# Mutating a nanobody against an eIF3 subunit K-like protein

The target is the eukaryotic translation initiation factor 3 subunit K-like protein of *Teleopsis dalmanni*, or possibly one domain of it. The site is a mostly helical surface with both nonpolar and charged side chains.

Target sequence: MAKLEVFKAKTTAVANIKDIINSIEKYNPANKAALEEYVQSQSADESYDLEAYLSLLQLYKFYPKMVNNDISYMILLKCLSQIQRADFSIAKALLLPQQLNDLTVKVIFHMSEYLESADFPAFWKLAYEIPAMFVNVKGFFDAIRRHICVLVGLTFKKINKSTLNLLLGNIDDAELIIWIKKNNWKLVDNMVEMNAATQNENEVVLNDIGLDDVITLLTHIE

Starting nanobody: QVQLVESGGGLVQAGGSLRLSCAASGYTSNIFSMGWFRQAPGKEREGVAAMYNFKGLTLYADSVKGRFTISRDKGKNTVYLQMDSLKPEDTATYYCAAKILSSGFSFKYQWGQGTQVTVSS

Folding the sequences together gives this model.
Amino acid sequence: MAKLEVFKAKTTAVANIKDIINSIEKYNPANKAALEEYVQSQSADESYDLEAYLSLLQLYKFYPKMVNNDISYMILLKCLSQIQRADFSIAKALLLPQQLNDLTVKVIFHMSEYLESADFPAFWKLAYEIPAMFVNVKGFFDAIRRHICVLVGLTFKKINKSTLNLLLGNIDDAELIIWIKKNNWKLVDNMVEMNAATQNENEVVLNDIGLDDVITLLTHIE
Amino acid sequence: QVQLVESGGGLVQAGGSLRLSCAASGYTSNIFSMGWFRQAPGKEREGVAAMYNFKGLTLYADSVKGRFTISRDKGKNTVYLQMDSLKPEDTATYYCAAKILSSGFSFKYQWGQGTQVTVSS
Repeated sequence: MAKLEVFKAKTTAVANIKDIINSIEKYNPANKAALEEYVQSQSADESYDLEAYLSLLQLYKFYPKMVNNDISYMILLKCLSQIQRADFSIAKALLLPQQLNDLTVKVIFHMSEYLESADFPAFWKLAYEIPAMFVNVKGFFDAIRRHICVLVGLTFKKINKSTLNLLLGNIDDAELIIWIKKNNWKLVDNMVEMNAATQNENEVVLNDIGLDDVITLLTHIE
Repeated sequence: QVQLVESGGGLVQAGGSLRLSCAASGYTSNIFSMGWFRQAPGKEREGVAAMYNFKGLTLYADSVKGRFTISRDKGKNTVYLQMDSLKPEDTATYYCAAKILSSGFSFKYQWGQGTQVTVSS
């Protein structure tokens, strides 16, 4: 009864959102509240819809008095969780000057600078000072950790367990072991070995790319 | 510099209510959150409630959930702590605190002078 009616209304609202962002209605300020509710629901269930986020930020640009800073923070954090995409840079470029002076926005931008420079310990230090900021963006820290694991796996054959944990935000051992298992890495004493499942001839072929080749590829990416 | 002035403390019987207020003045643009701590004689200062700039997000100590409510005015420069169903264990000096973003993107607390809350049985 109540759950079905709520689900049906939410499904209708989601369908209307797609119609809104794919039409001239995305410029209609009457749709502000519906777009904001959509962003909140996506932050709560880890779904992602960049077109909706950019549409709402653009609506704020057209109607600056309608800016909702809390929604803007959610959009920025959602985009930041997709570190390897250009999404954060695009969202950043759509902010109004008054939003750029906002204290919370400045902190989010600084976190992005740490992530872009791979200074993950500094990122965690700043993020852990304000854990309440992330309560409404489900899976944010896990997304950052997944990115770090991808980068570590591409960069190192072996890494000290304590160094890995520093990069992952000093999580407890049980959680660290879960991340090591998720990546199919092997823990031997205090060393984590990447590509543990391929320690034979195939591992050698995969490692032929080498650190120099990875650095060369990364230096050609702007 | 930020200055914090608390008011609203006093003596109340168990089961009663009090409302604390904290007005922030001075350079308030760097305030990231505001909240309340308390300290009973011989005990460590403990967090009671906090309110952040974003979404009005509030945090409460487990010992006060459901009894205390933090709120703020529209200007964000005054926070309130509504304390209901008070118990003798709530007796303490209550401090307003502001979490300030410093240069280098680190945080520090600015404290008020404290206001006494005494709950008699």

Every structure and binding effect described here is predicted by computer, not measured. Residues are numbered sequentially along each chain, not by an antibody scheme. Each round mutates the template, meaning the best design so far.

## Round 1: Phe32Ser + Asn53Tyr + Leu57Trp

What happens when one CDR1 side chain shrinks and two in CDR2 grow?

The combination is expected to hurt badly. In the template, Phe32 rests against the target's Leu103, Thr104, Val107, Ile130 and Met133. The nanobody's Asn53 grazes target Leu103 and Thr104, and its Leu57 lies on target Ala132. The variant cannot be placed reliably, so lost packing and added bulk both remain possible causes.

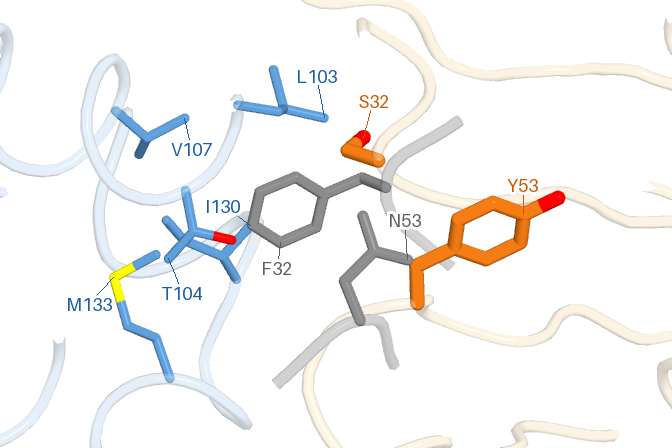
Phe32Ser and Asn53Tyr, with old side chains gray and new ones orange, beside target Leu103, Val107 and Ile130 in blue. Only one of the repeated predictions is pictured each time, with dashes for its possible hydrogen bonds; the description keeps to bonds found in a majority of the models.

## Round 2: Asn30Asp

How does the nanobody take a negative charge in CDR1?

This mutation is expected to hurt, and the starting design remains the template. Asn30 only brushes target Leu103, which does little to explain why the aspartate variant lacks a dependable pose.

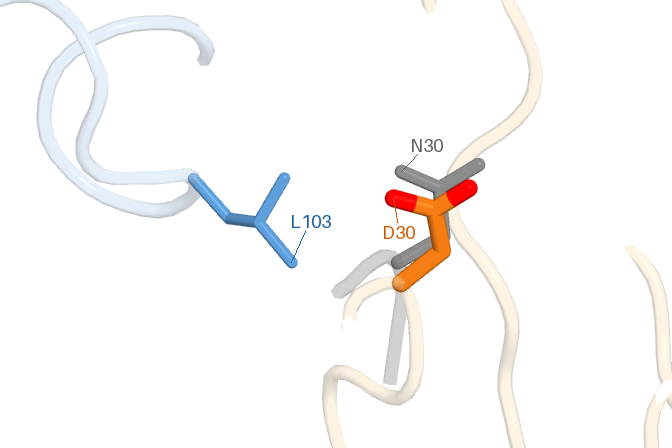
Asn30Asp beside target Leu103.

## Round 3: Asn30Asp + Leu57Ile + Phe107Pro

What if that aspartate comes with an isoleucine in CDR2 and a proline in CDR3?

Together they are expected to hurt severely. The template's Phe107 sits against target Glu129 and Ile130, while the variant yields no trustworthy complex. Proline removes the aromatic ring and constrains the backbone, but its share cannot be separated from the other two mutations.

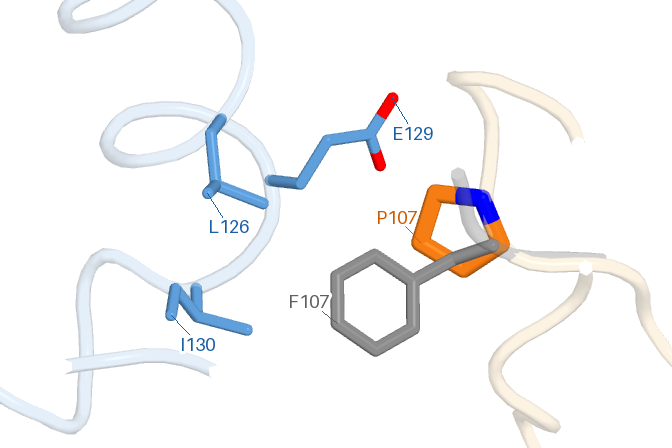
Phe107Pro, overlaid on the template's pose, with target Leu126, Glu129 and Ile130.

## Round 4: Lys55Gly

What does removing the side chain at CDR2 position 55 do?

It is expected to help, and Gly55 enters the template. Lysine leans on target Asp70 and makes a backbone hydrogen bond to it; glycine keeps only the bond. Despite the opposite charges, lysine forms no salt bridge here, so its long, flexible chain may cost more than it returns.

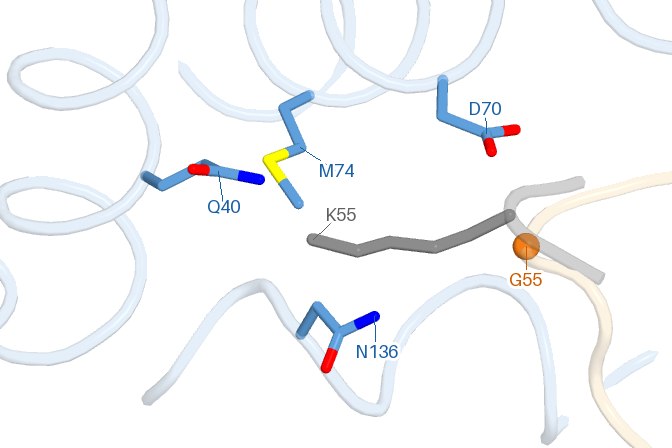
Lys55Gly with target Asp70, Met74 and Asn136.

## Round 5: Asn30Asp

How does aspartate at position 30 fare alongside Gly55?

This time it is expected to make little difference, and it is not kept. Either residue merely skims target Leu103. The contacts do not explain the contrast with round 2.

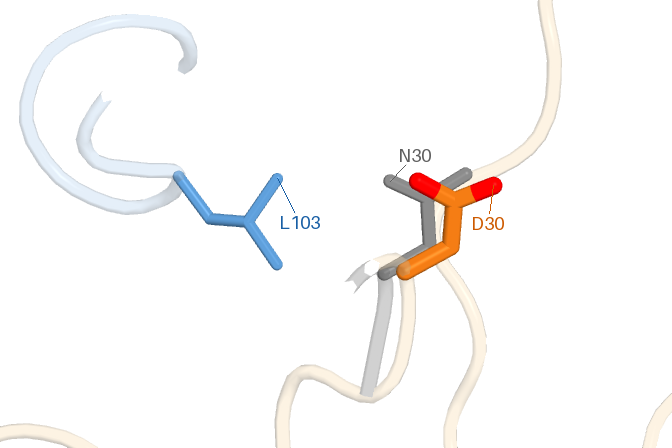
Asn30Asp next to target Leu103.

## Round 6: Phe32Tyr

What follows from adding a hydroxyl to the ring at position 32?

Tyrosine is expected to hurt, so phenylalanine stays. Phe32 touches the target's Leu103, Val107, Ile130 and Met133, whereas tyrosine retains only Leu103 and Ile130. A polar hydroxyl may sit poorly among these nonpolar neighbours.

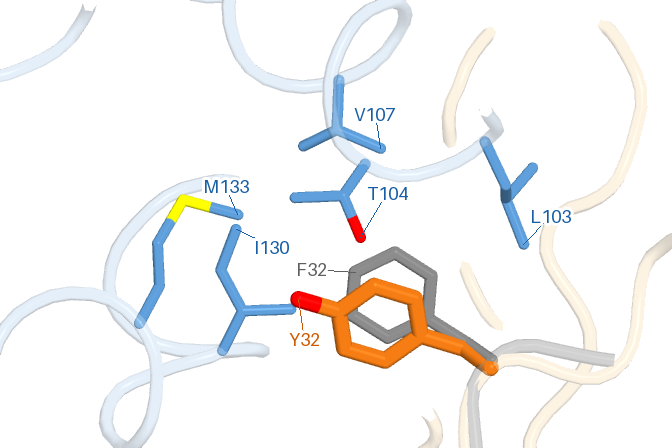
Phe32Tyr among target Leu103, Val107, Ile130 and Met133.

## Round 7: Phe107Asp

How does a small acid compare with the ring at CDR3 position 107?

The swap is expected to hurt greatly and is discarded. In this template Phe107 covers target Leu126, Glu129 and Ile130; with aspartate, no credible pose emerges. The mutation probably sacrifices hydrophobic packing while bringing a negative charge close to the target's glutamate.

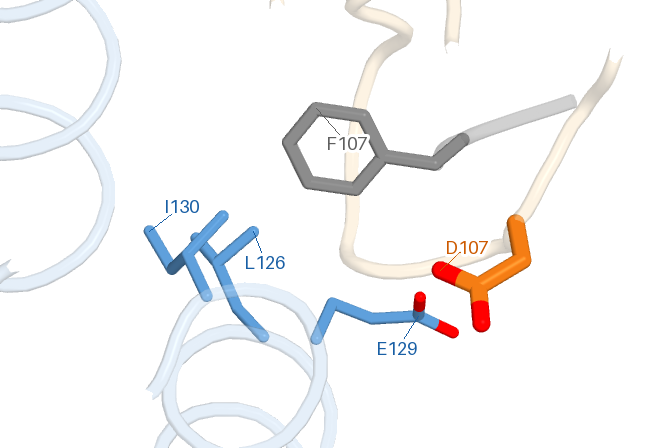
Phe107Asp, overlaid on the template's pose, with target Leu126, Glu129 and Ile130.

## Round 8: Gly55Tyr

What happens when position 55 gains a large aromatic side chain?

The mutation is expected to help, making Tyr55 part of the template. The backbone hydrogen bond to target Asp70 persists, and the side chain now packs against the target's Asp70, Tyr73, Met74, Met133, Val135 and Asn136. It also hydrogen-bonds to the backbone of target Met133. A rigid ring appears to cover surface that neither lysine nor glycine uses.

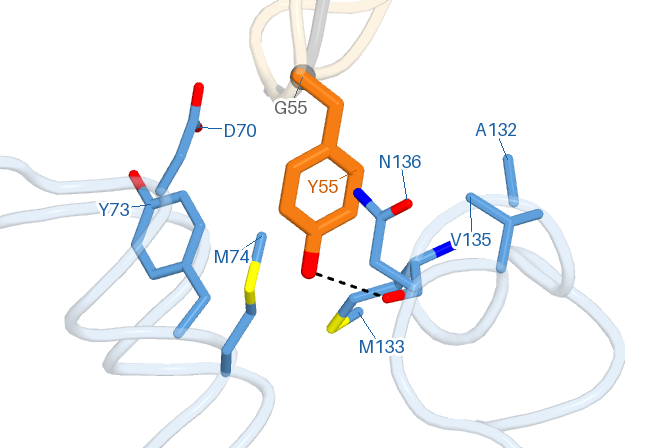
Gly55Tyr with target Asp70, Tyr73, Met74, Met133 and Asn136.

## Round 9: Ile100Val

Does trimming one carbon from this CDR3 residue matter?

No real change is expected, and Ile100 stays. Neither side chain holds a steady contact with the target. The neighbouring nanobody residue Leu101 loses its contact with target Val107, at no evident cost.

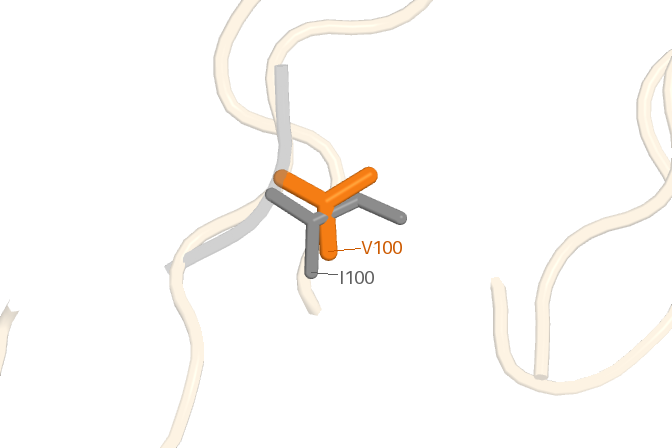
Ile100Val, with no target residue near enough to draw.

## Round 10: Asn30Asp + Tyr55Gly + Leu57Arg

What is the net effect of two new charges and a return to glycine at position 55?

On balance they are expected to hurt, and none is kept. Where Leu57 simply rests on target Ala132, Arg57 forms a salt bridge with target Asp70 and hydrogen-bonds to the target backbone at Ala132 and Met133. Nanobody Phe54 also reaches target Thr104, and Asp30 in CDR1 stays peripheral. However, Gly55 gives up all the tyrosine's side-chain contacts, a loss that plausibly outweighs these gains.

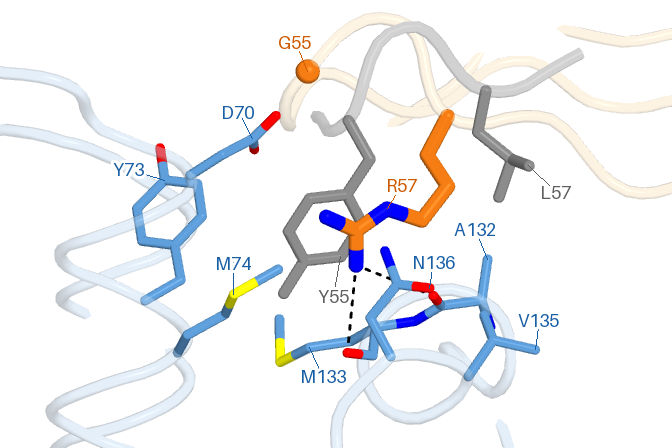
Tyr55Gly and Leu57Arg with target Asp70, Tyr73, Ala132 and Met133.

## Round 11: Tyr55Phe + Ser102Thr + Ser103Asp

What if position 55 loses its hydroxyl while two CDR3 serines are replaced?

This set is expected to help, and all three mutations join the template. Phe55 keeps most of tyrosine's contacts, losing those with target Val135 and the hydrogen bond to target Met133. Nanobody positions 102 and 103 have no lasting target contact before or after. The contacts do not account for the gain, and no single mutation can claim it.

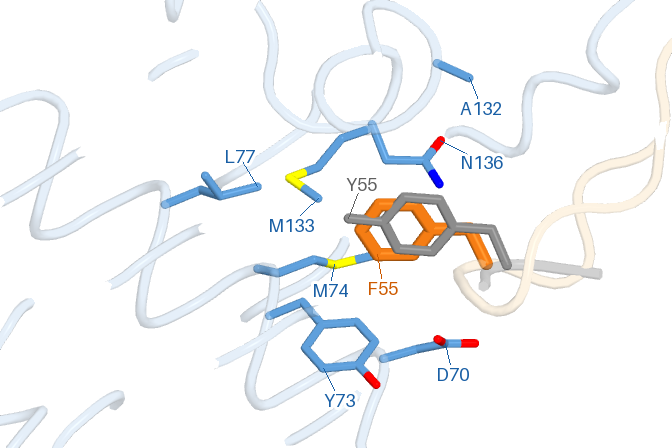
Tyr55Phe with target Asp70, Tyr73, Met74 and Met133.

## Round 12: Phe32Ile

How does a branched aliphatic side chain compare with the ring at position 32?

Isoleucine is expected to help and is carried forward. It keeps target Leu103 and Ile130 but lets go of Val107. Meanwhile, the nanobody's Tyr52 and Phe54 both gain contact with target Ile130, and Phe54 also meets target Thr104.

Tyr32 touches the same two target residues in round 6, with the opposite outcome. The difference may be that isoleucine is wholly nonpolar and smaller, letting the CDR2 rings settle closer.

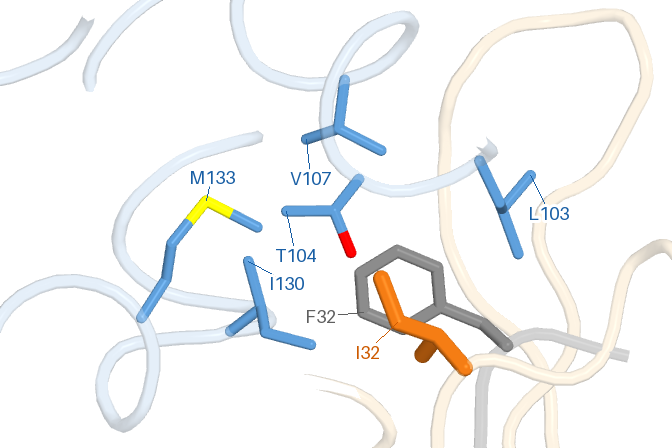
Phe32Ile with target Leu103, Thr104, Val107 and Ile130.

## Round 13: Ser29Asp + Phe105Tyr + Phe107Ile

What comes of changing two CDR3 phenylalanines and adding an acid to CDR1?

The trio is expected to hurt a great deal, leaving the template unchanged. Position 29 hardly reaches target Leu103 in either form. Tyr105 keeps target His110 but loses Lys106. Ile107 still meets target Leu126, Glu129 and Ile130, but lacks the backbone hydrogen bond to Glu129 that Phe107 makes in this template. The CDR3 losses are plausible causes, though neither mutation is tested alone.

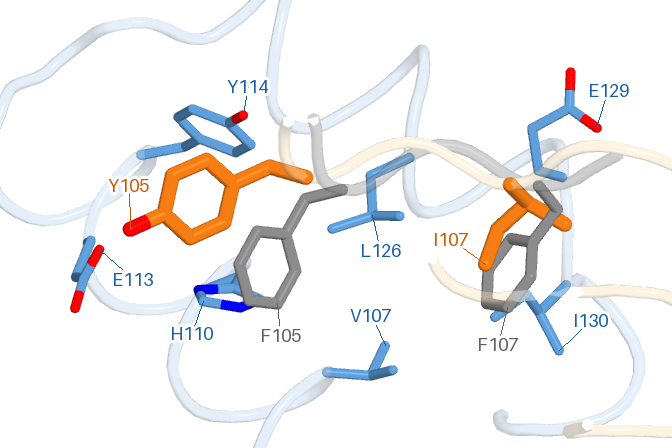
Phe107Ile and Phe105Tyr with target His110, Leu126, Glu129 and Ile130.

## Round 14: Asn30Asp + Ile32Phe + Phe55Gly

What if positions 32 and 55 revert to earlier residues, with aspartate at 30?

These mutations are expected to hurt sharply and are dropped. Gly55 retains only the backbone bond to target Asp70, and nanobody Asp30 remains marginal. Phe32 adds target Thr104 and Val107, but the nanobody's Tyr52 and Phe54 lose target Ile130. At target Glu129, nanobody Lys99 gains a salt bridge while Phe107 loses its backbone bond. Undoing two favourable changes probably explains the decline.

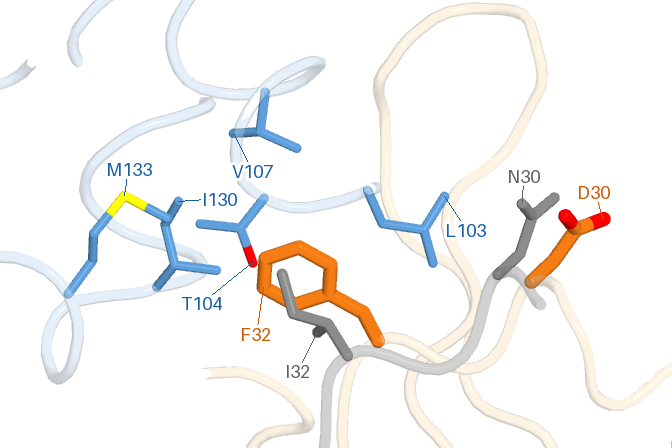
Ile32Phe and Asn30Asp with target Leu103, Thr104, Val107 and Ile130.

## Round 15: Phe55Tyr

What does the hydroxyl at position 55 do on its own?

It is expected neither to help nor to hurt appreciably, so Phe55 stays. Tyrosine regains target Val135 and the hydrogen bond to the backbone of target Met133. In exchange, nanobody Phe54 loses target Thr104, and nanobody Leu57 loses target Val135. The ring seems to be what counts, which hints that round 11 owes its gain to one or both CDR3 mutations.

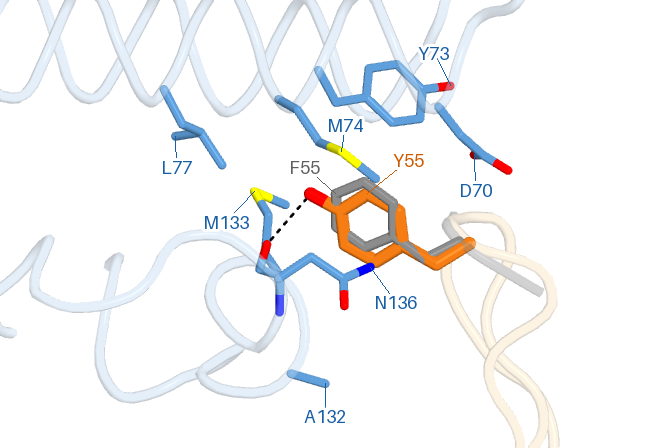
Phe55Tyr with target Asp70, Tyr73, Met74 and Met133.

## Round 16: Ile31Val

Does a shorter side chain at CDR1 position 31 matter?

Binding is expected to stay about the same, and the template keeps Ile31. Both residues make only glancing contact with target Leu103.

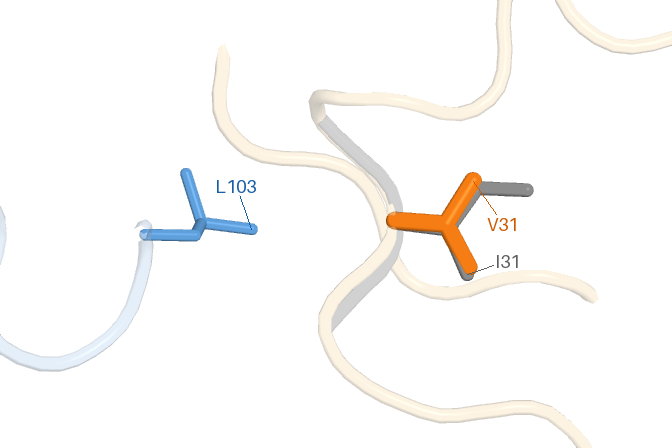
Ile31Val beside target Leu103.

## The final design

The best design is the one from round 12, carrying Phe32Ile + Lys55Phe + Ser102Thr + Ser103Asp. Together these are expected to help greatly relative to the start, and the interface is modelled with confidence.

Final nanobody: QVQLVESGGGLVQAGGSLRLSCAASGYTSNIISMGWFRQAPGKEREGVAAMYNFFGLTLYADSVKGRFTISRDKGKNTVYLQMDSLKPEDTATYYCAAKILTDGFSFKYQWGQGTQVTVSS

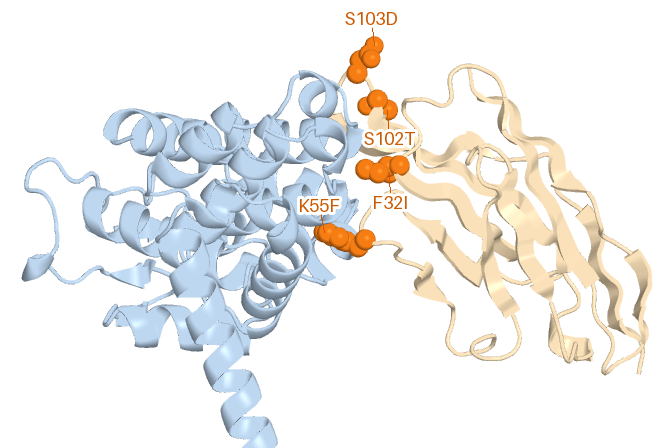
The final complex, with the target pale blue, the nanobody pale orange and side chains that differ from the start as orange spheres.

## What this target wants

The predictions favour broad nonpolar packing. In CDR2, they prefer phenylalanine or tyrosine at position 55, lying against target Tyr73, Met74 and Met133, with a backbone hydrogen bond to target Asp70. In CDR1, they favour a compact isoleucine at position 32, which shares target Ile130 with the nanobody's Tyr52 and Phe54. Nanobody Leu57 covers target Ala132 and Val135.

In CDR3, the favoured design keeps Phe107 on target Leu126, Glu129 and Ile130, Phe105 on target Lys106 and His110, and Leu101 on target Leu103 and Val107. Its Lys99 hydrogen-bonds to the backbone of target Glu129, while its Thr102 and Asp103 come without a clear structural role.

The predictions argue against tyrosine at 32, aspartate at 107, and lysine or glycine at 55. Other replacements at 105 and 107 also fare poorly, though they appear only in combinations. In neither variant that gains a salt bridge does it make up for the accompanying loss of the ring at 55.